Client: Which surface of the target does this nanobody cover? The target is a DUF2750 domain-containing protein from Alteromonadaceae.

Target sequence: MTNKNDVIAQSDPQSRYLFFMQSAVDHQEIWILNDSDGCVMFNTDDEDCVPVWPSQEHAQAWAVDEWQDCEAKSIELKVWLERWTRGLEGDELAVVVFPNIEQEGYVMDPEELDAALRKKMNKQQSR

Starting nanobody: QVQLVESGGGLVQAGGSLRLSCAASGRTLLIGRMGWFRQAPGKERDIVAAITILGGSTYYADSVKGRFTISRDNAKNTVYLQMNSLKPEDTAVYYCNAKSRRWSDGEPSDSWGQGTQVTVSS

A model of the two together, with the target as the first chain:
């Protein structure tokens, strides 16, 4: 659940994606929701997705109802690129970026997200 | 860890009905989706039907829509596949599948039963 005063969380999926990409590179981290059994997944008709968020606050807002015992966890961007991309790819999982309350968001394969993050990092670094 | 046990398979004449059951045990609170797959000799294992545990949404392969119904009994951790108007092409081993609500690198997110044979005679 998101705060009704949170302008970016109420924006369209492309805007949330761009905000996520900037935040991940700026802070060198990606946020997931997690418990002792692992990372939360959204189960759908044709694929399963790992949701990711740009900040602790955005991820933690989802720790309600059936997820009330889960906690936001940061993954260092370096660790994501070195390990999570391969792990998710190997298990044929997608990533849903900054989902809204209807669990909708920009869906990417892990390899696509990896490439986009590296491109963003390189562009920011060259300036 | 989740264990899945199928039952209810057998031999039936075309046009007949069967009801498959899949009982889950173990860490069943981690199950996010359950479903049925089938595999005919020499063919790939194909999805037949699925149901999400949290929302109750159902999916059916086109070949079984209107004939098969998936349902669940949460108190028994069991899903059922009611198979009506059976055809010879429904002949296969039917496998129960459970998909986890959590992901951990290096651990399987799916659990599978051993399968139950369904044979539809013409």
């Amino acid at each position: 659940m998101t705060n009704k005063n949170d302008v970016i969380a109420q924006s369209d999926p492309q805007s949330r994606y761009l905000f996520f990409m900037q935040s991940a590179v700026d802070h060198q981290e990606i946020w997931i929701l997690n418990d002792s059994d692992g990372c939360v997944m959204f189960n759908t008709d044709d694929e399963d997705c790992v949701p990711v968020w740009p900040s602790q606050e955005h991820a933690q807002a989802w720790a309600v109802d059936e997820w009330q015992d889960c906690e936001a966890k940061s993954i260092e961007l370096k660790v994501w690129l070195e390990r999570w991309t391969r792990g998710l790819e190997g298990d044929e999982l997608a990533v849903v970026v900054f989902p809204n309350i209807e669990q909708e968001g920009y869906v990417m394969d892990p390899e696509e997200l990896d490439a986009a993050l590296r491109k963003k990092m390189n562009k920011q670094q060259s300036r | 860890q989740v264990q899945l046990v199928e039952s209810g398979g057998g031999l039936v004449q075309a046009g007949g009905s069967l009801r498959l059951s899949c009982a889950a045990s173990g860490r069943t609170l981690l199950i996010g989706r359950m479903g049925w797959f089938r595999q005919a000799p020499g063919k790939e294992r194909d999805i037949v039907a699925a149901i999400t545990i949290l929302g109750g949404s159902t999916y059916y392969a086109d070949s079984v829509k209107g004939r098969f119904t998936i349902s669940r009994d949460n108190a028994k951790n069991t899903v059922y596949l009611q198979m009506n108007s059976l055809k010879p092409e429904d002949t296969a081993v039917y496998y129960c599948n459970a998909k986890s609500r959590r992901w951990s690198d290096g651990e399987p997110s799916d659990s599978w039963g051993q399968g139950t044979q369904v044979t539809v005679s013409s």

Consultant: It covers a run of acidic loops and a neighbouring, partly hydrophobic helical patch. The structures and binding changes here are all computed, with nothing measured. Numbering runs sequentially along each chain, not by an antibody scheme. Edits are always to the binder, and the baseline is the best design so far.

Client: In CDR3, K99 rests against the target's D48, and S109 grazes its M41. Is the K99W, S109W variant predicted to bind weaker than the start, or stronger?

Consultant: Much weaker, by the prediction. No reliable pose emerges. Two bulky rings may crowd the interface, but their effects can't be separated.

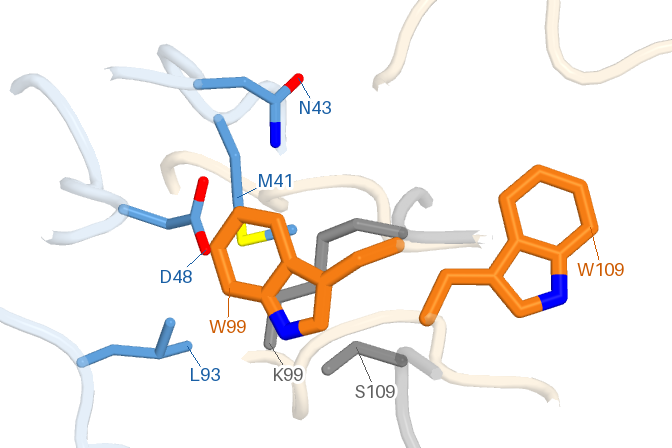
K99W and S109W overlaid on the starting pose near target M41 and D48, with old side chains gray, new ones orange and target residues blue. Here and below, any dashes link polar atoms that lie close in one sampled model; the text follows the consensus of the predictions, so the two can differ.

Client: What's the likely effect of S109Y alone, at that light contact with target M41?

Consultant: A predicted gain in binding, so this becomes the baseline. Tyrosine lies against the target's M41, D91 and L93 and hydrogen-bonds to D48, plausibly suiting a spot that is both greasy and polar. Elsewhere, binder R101 trades its backbone bond with target M41 for salt bridges to D35 and D37.

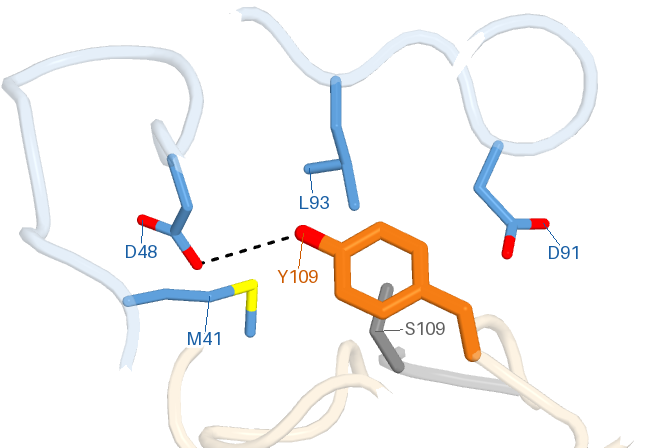
S109Y beside target M41, D48, D91 and L93.

Client: Binder S100 brushes the target's M41 and D48. W103 nestles among its M41, W84, G87, L88, D91 and L93, hydrogen-bonding to D91 and the C39 backbone. Is S100H with W103G expected to bind worse than the baseline?

Consultant: Yes, far worse in the prediction, with no settled pose. Glycine would leave that pocket empty, though histidine may contribute too.

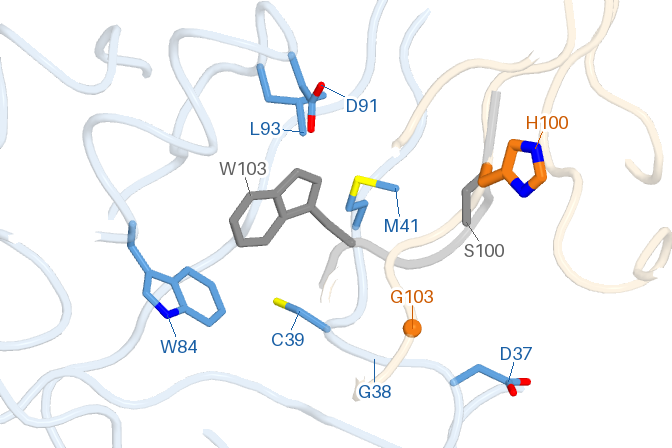
W103G and S100H overlaid on the baseline pose near target C39, M41 and W84.

Client: Binder R102 lies along target residues D37 to V40 and forms a salt bridge with D35. Would predicted binding be better or worse after R102M?

Consultant: Much worse, apparently; the model finds no dependable placement. Methionine is long but uncharged, which suggests this acidic loop needs arginine's charged, hydrogen-bonding tip.

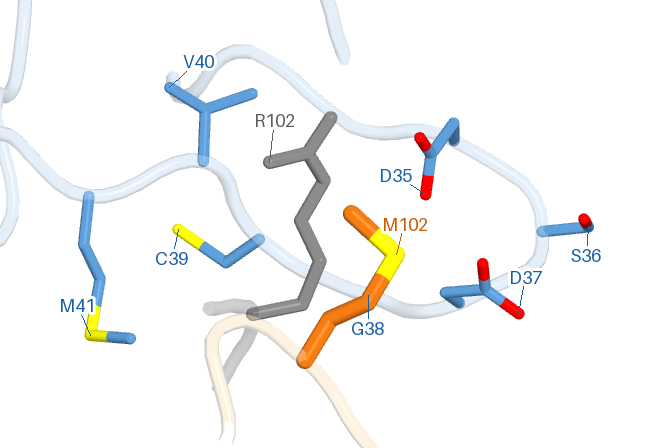
R102M overlaid on the baseline pose along target D35 to M41.

Client: L29 in CDR1 has no steady contact, while Y109 touches the target's M41, D48, D91 and L93. Judge the L29K, Y109S variant: does modelled binding drop?

Consultant: No, predicted binding holds steady, and the baseline stays. Neither new residue makes a lasting contact, but binder T52, K99 and S100 pick up target T44, D48 and N43. Those contacts or lysine's charge may compensate, so the tyrosine seems dispensable in this combination.

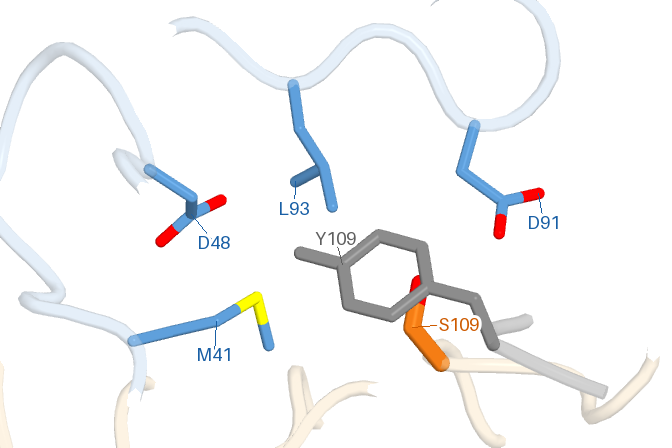
Y109S near target M41, D48, D91 and L93.

Client: Binder W103 and Y109 both touch the target's M41, D91 and L93. Is W103Y with Y109R expected to bind weaker or stronger?

Consultant: Far weaker in the model, without a trustworthy pose. Shrinking one ring and replacing the other with a charge may disrupt their shared hydrophobic patch.

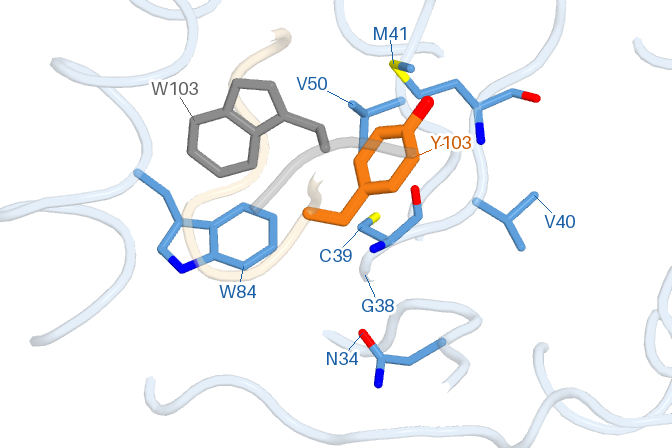
W103Y overlaid on the baseline pose near target C39, M41 and W84.

Client: Binder S100 skims target M41 and D48, and R101 pairs with D35 and D37. What's the likely effect of S100Y with R101S?

Consultant: Likely a large loss, with the pose uncertain. Added bulk at 100 or lost charge at 101 could each be responsible.

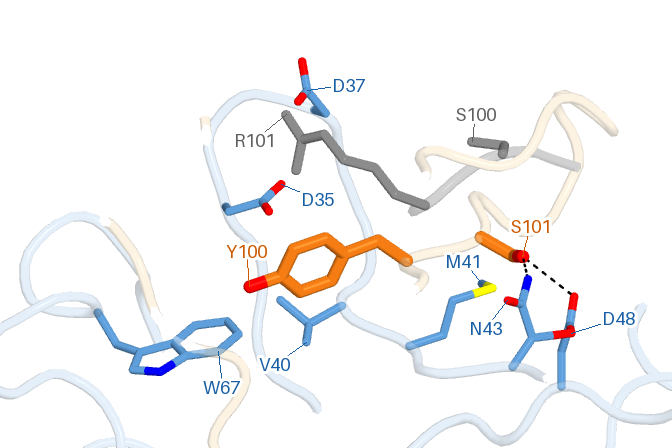
R101S and S100Y near target D35, D37, M41 and D48.

Client: Back to binder W103, in its pocket by target W84 and bonded to D91. Is W103F alone expected to bind worse?

Consultant: Yes, it is predicted to be far worse, and no convincing pose appears. Phenylalanine is smaller and lacks the ring NH, so being aromatic seems insufficient. Tryptophan's size, its hydrogen bond or both probably matter.

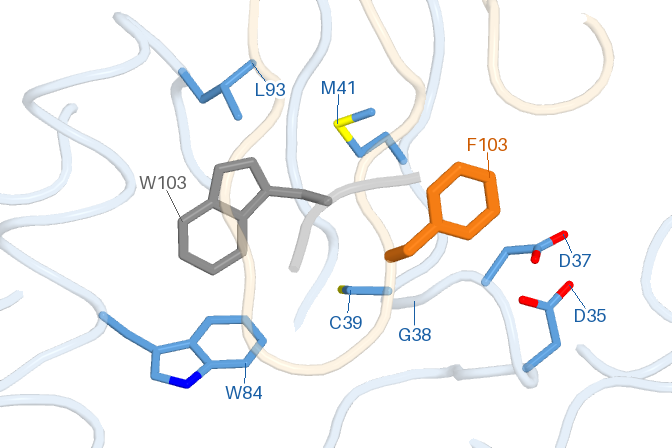
W103F overlaid on the baseline pose near target C39, M41, W84 and L93.

Client: S57 in CDR2 just reaches target D45, and R102 forms its salt bridge with D35. Is the prediction better or worse after S57R and R102T?

Consultant: Much worse, apparently, with no clear binding position. That fits the R102M result, and a positive charge added elsewhere brings no rescue, though S57R's own effect is unknown.

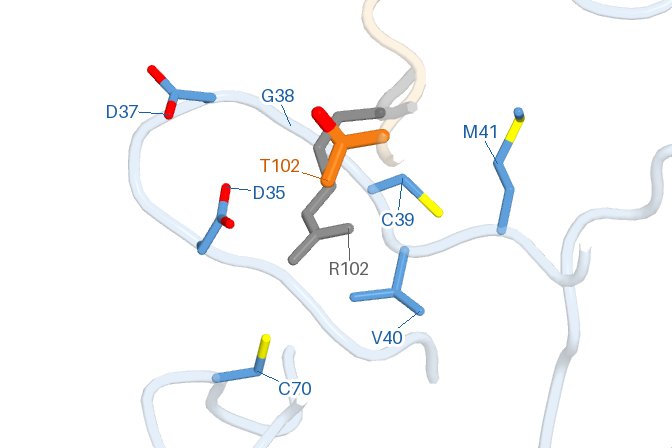
R102T near target D35, D37 and V40.

Client: Binder L30 leans on target D37, and R101 bridges to D35 and D37. Judge L30I with R101Q: does computed binding drop?

Consultant: Yes, it is expected to drop. Isoleucine keeps the D37 contact, but glutamine only brushes the target's C39, M41 and N43. Losing a positive charge beside the acidic loop is the likelier cause, though it isn't isolated.

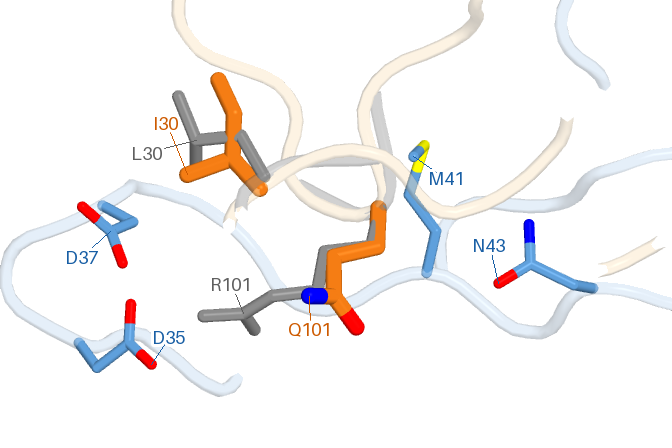
R101Q and L30I near target D35, D37, M41 and N43.

Client: Binder L30 touches target D37, and S104 hydrogen-bonds to that residue's backbone. Is L30W with S104A predicted to bind weaker or stronger?

Consultant: Much weaker, as modelled, and the pose becomes unreliable. Tryptophan may crowd the loop, while alanine has no hydroxyl to offer it.

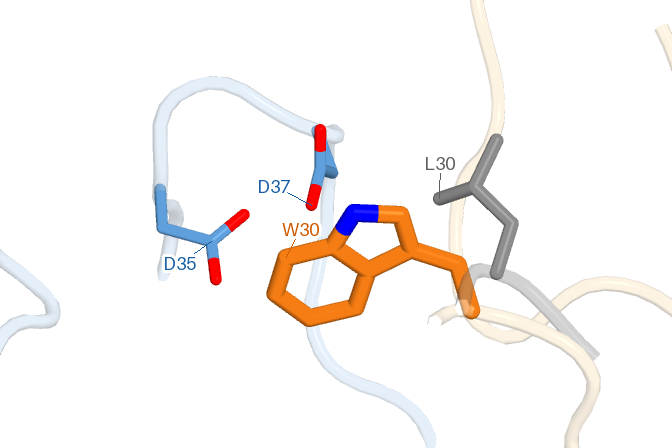
L30W overlaid on the baseline pose near target D35 and D37.

Client: G55 in CDR2 makes no steady contact, unlike R101 with its bridges to target D35 and D37. What's the likely effect of G55D with R101A?

Consultant: Likely a steep loss, with no credible pose. Both edits make the binder more negative, which plausibly suits this acidic surface poorly.

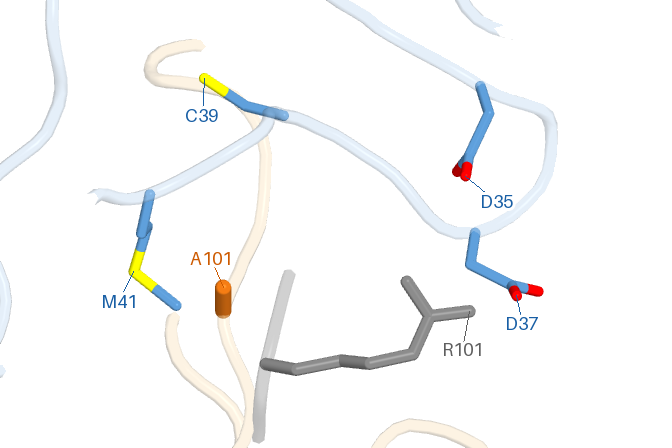
R101A overlaid on the baseline pose near target D35, D37 and M41.

Client: R33 in CDR1 pairs with target D48, touches D46 and hydrogen-bonds to the backbones of T44, D45 and E47. D105 in CDR3 pairs with target R83. Is R33K with D105P expected to bind worse?

Consultant: No, it is predicted to bind better and becomes the baseline. Lysine keeps the salt bridge to D48 and bonds to the T44 and D46 backbones. Proline rests on target W84 and may stiffen CDR3. Either edit could be responsible. Binder R101 loses both salt bridges here, so those particular pairings seem optional.

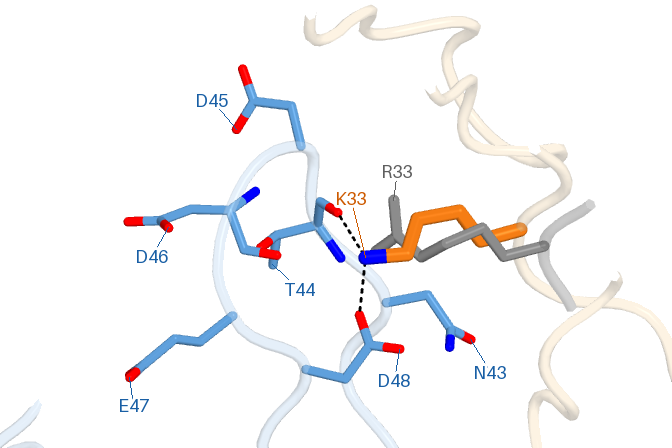
R33K beside target residues N43 to D48.

Client: Binder R27 forms a salt bridge with target D37, and K33 holds T44, D46 and D48. Better or worse after R27K and K33N?

Consultant: Far worse, by the prediction. K27 makes no stable contact, N33 merely skims the target's N43 and D48, and CDR2 loses contacts with T44 and D45. Presumably lysine lacks the reach at 27, and asparagine lacks both reach and charge at 33.

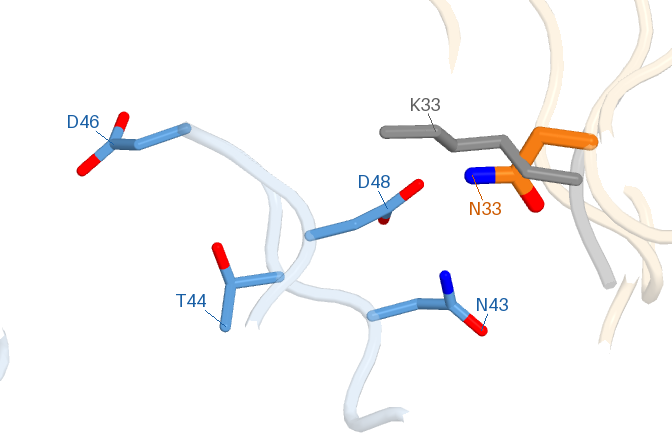
K33N near target N43, T44, D46 and D48.

Client: Binder L29 has no regular contact, and E107 in CDR3 grazes target D91. Judge L29Y with E107G: does predicted binding drop?

Consultant: No, modelled binding climbs, making this the baseline. Y29 only brushes target D37, and G107 still grazes D91, so the contacts don't explain it. Removing a negative charge near D91 may help.

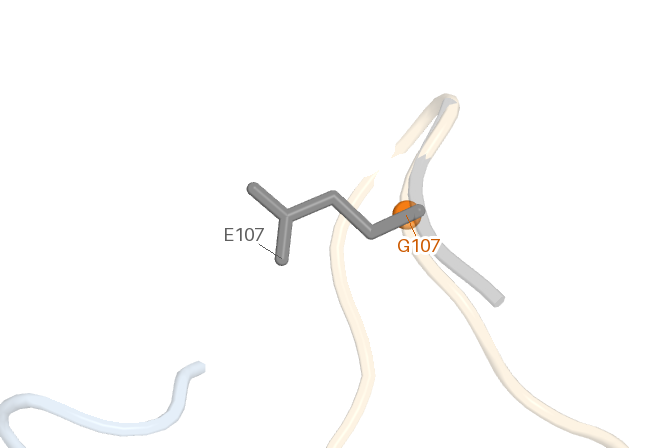
E107G, with no target residue close enough to be drawn.

Client: T52 in CDR2 sits against target T44, and W103 fills its pocket by W84. Is T52W with W103V predicted to bind weaker or stronger?

Consultant: Much weaker, the model suggests. W52 covers target N43 to D45 and bonds to the N43 backbone, but binder K33 loses its backbone bonds. V103 keeps the target's C39, M41 and L93 while giving up W84, G87, L88 and D91. An underfilled pocket is a plausible cause, though the bulk at 52 may add to it.

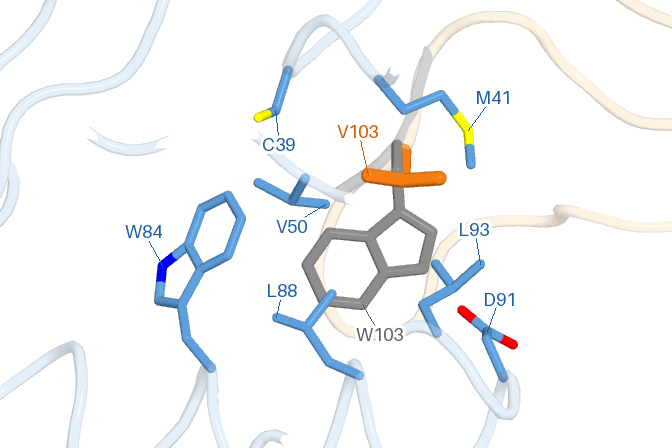
W103V near target C39, M41, W84, L88, D91 and L93.

Client: Which design is best overall?

Consultant: The one carrying L29Y, R33K, D105P, E107G and S109Y. It has a confident modelled interface and is predicted to bind far better than the start.

Final sequence: QVQLVESGGGLVQAGGSLRLSCAASGRTYLIGKMGWFRQAPGKERDIVAAITILGGSTYYADSVKGRFTISRDNAKNTVYLQMNSLKPEDTAVYYCNAKSRRWSPGGPYDSWGQGTQVTVSS

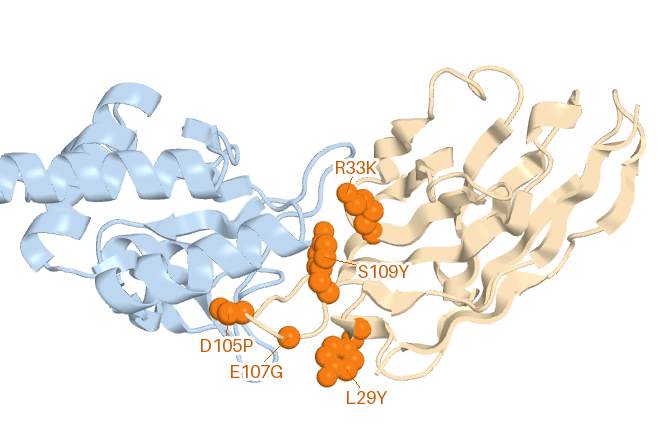
The final complex, with the target pale blue, the binder pale orange and side chains that differ from the start as orange spheres.

Client: What does this target want from a binder?

Consultant: The predictions favor tryptophan at binder position 103, filling the pocket around target M41, W84, L88 and L93, and arginine at 102, paired with D35. Single edits support both, as well as tyrosine at 109, which helps but seems less essential.

Combined edits point, less firmly, to long positive side chains facing the acidic loops: arginine at 27 and 101, and lysine or arginine at 33. Proline at 105, glycine at 107 and tyrosine at 29 accompany predicted gains without individual credit.

The predictions argue against shrinking W103 or neutralizing R102 and, more tentatively, against stripping other positive charges, adding negative ones or putting bulky rings at 30, 52, 99 or 100.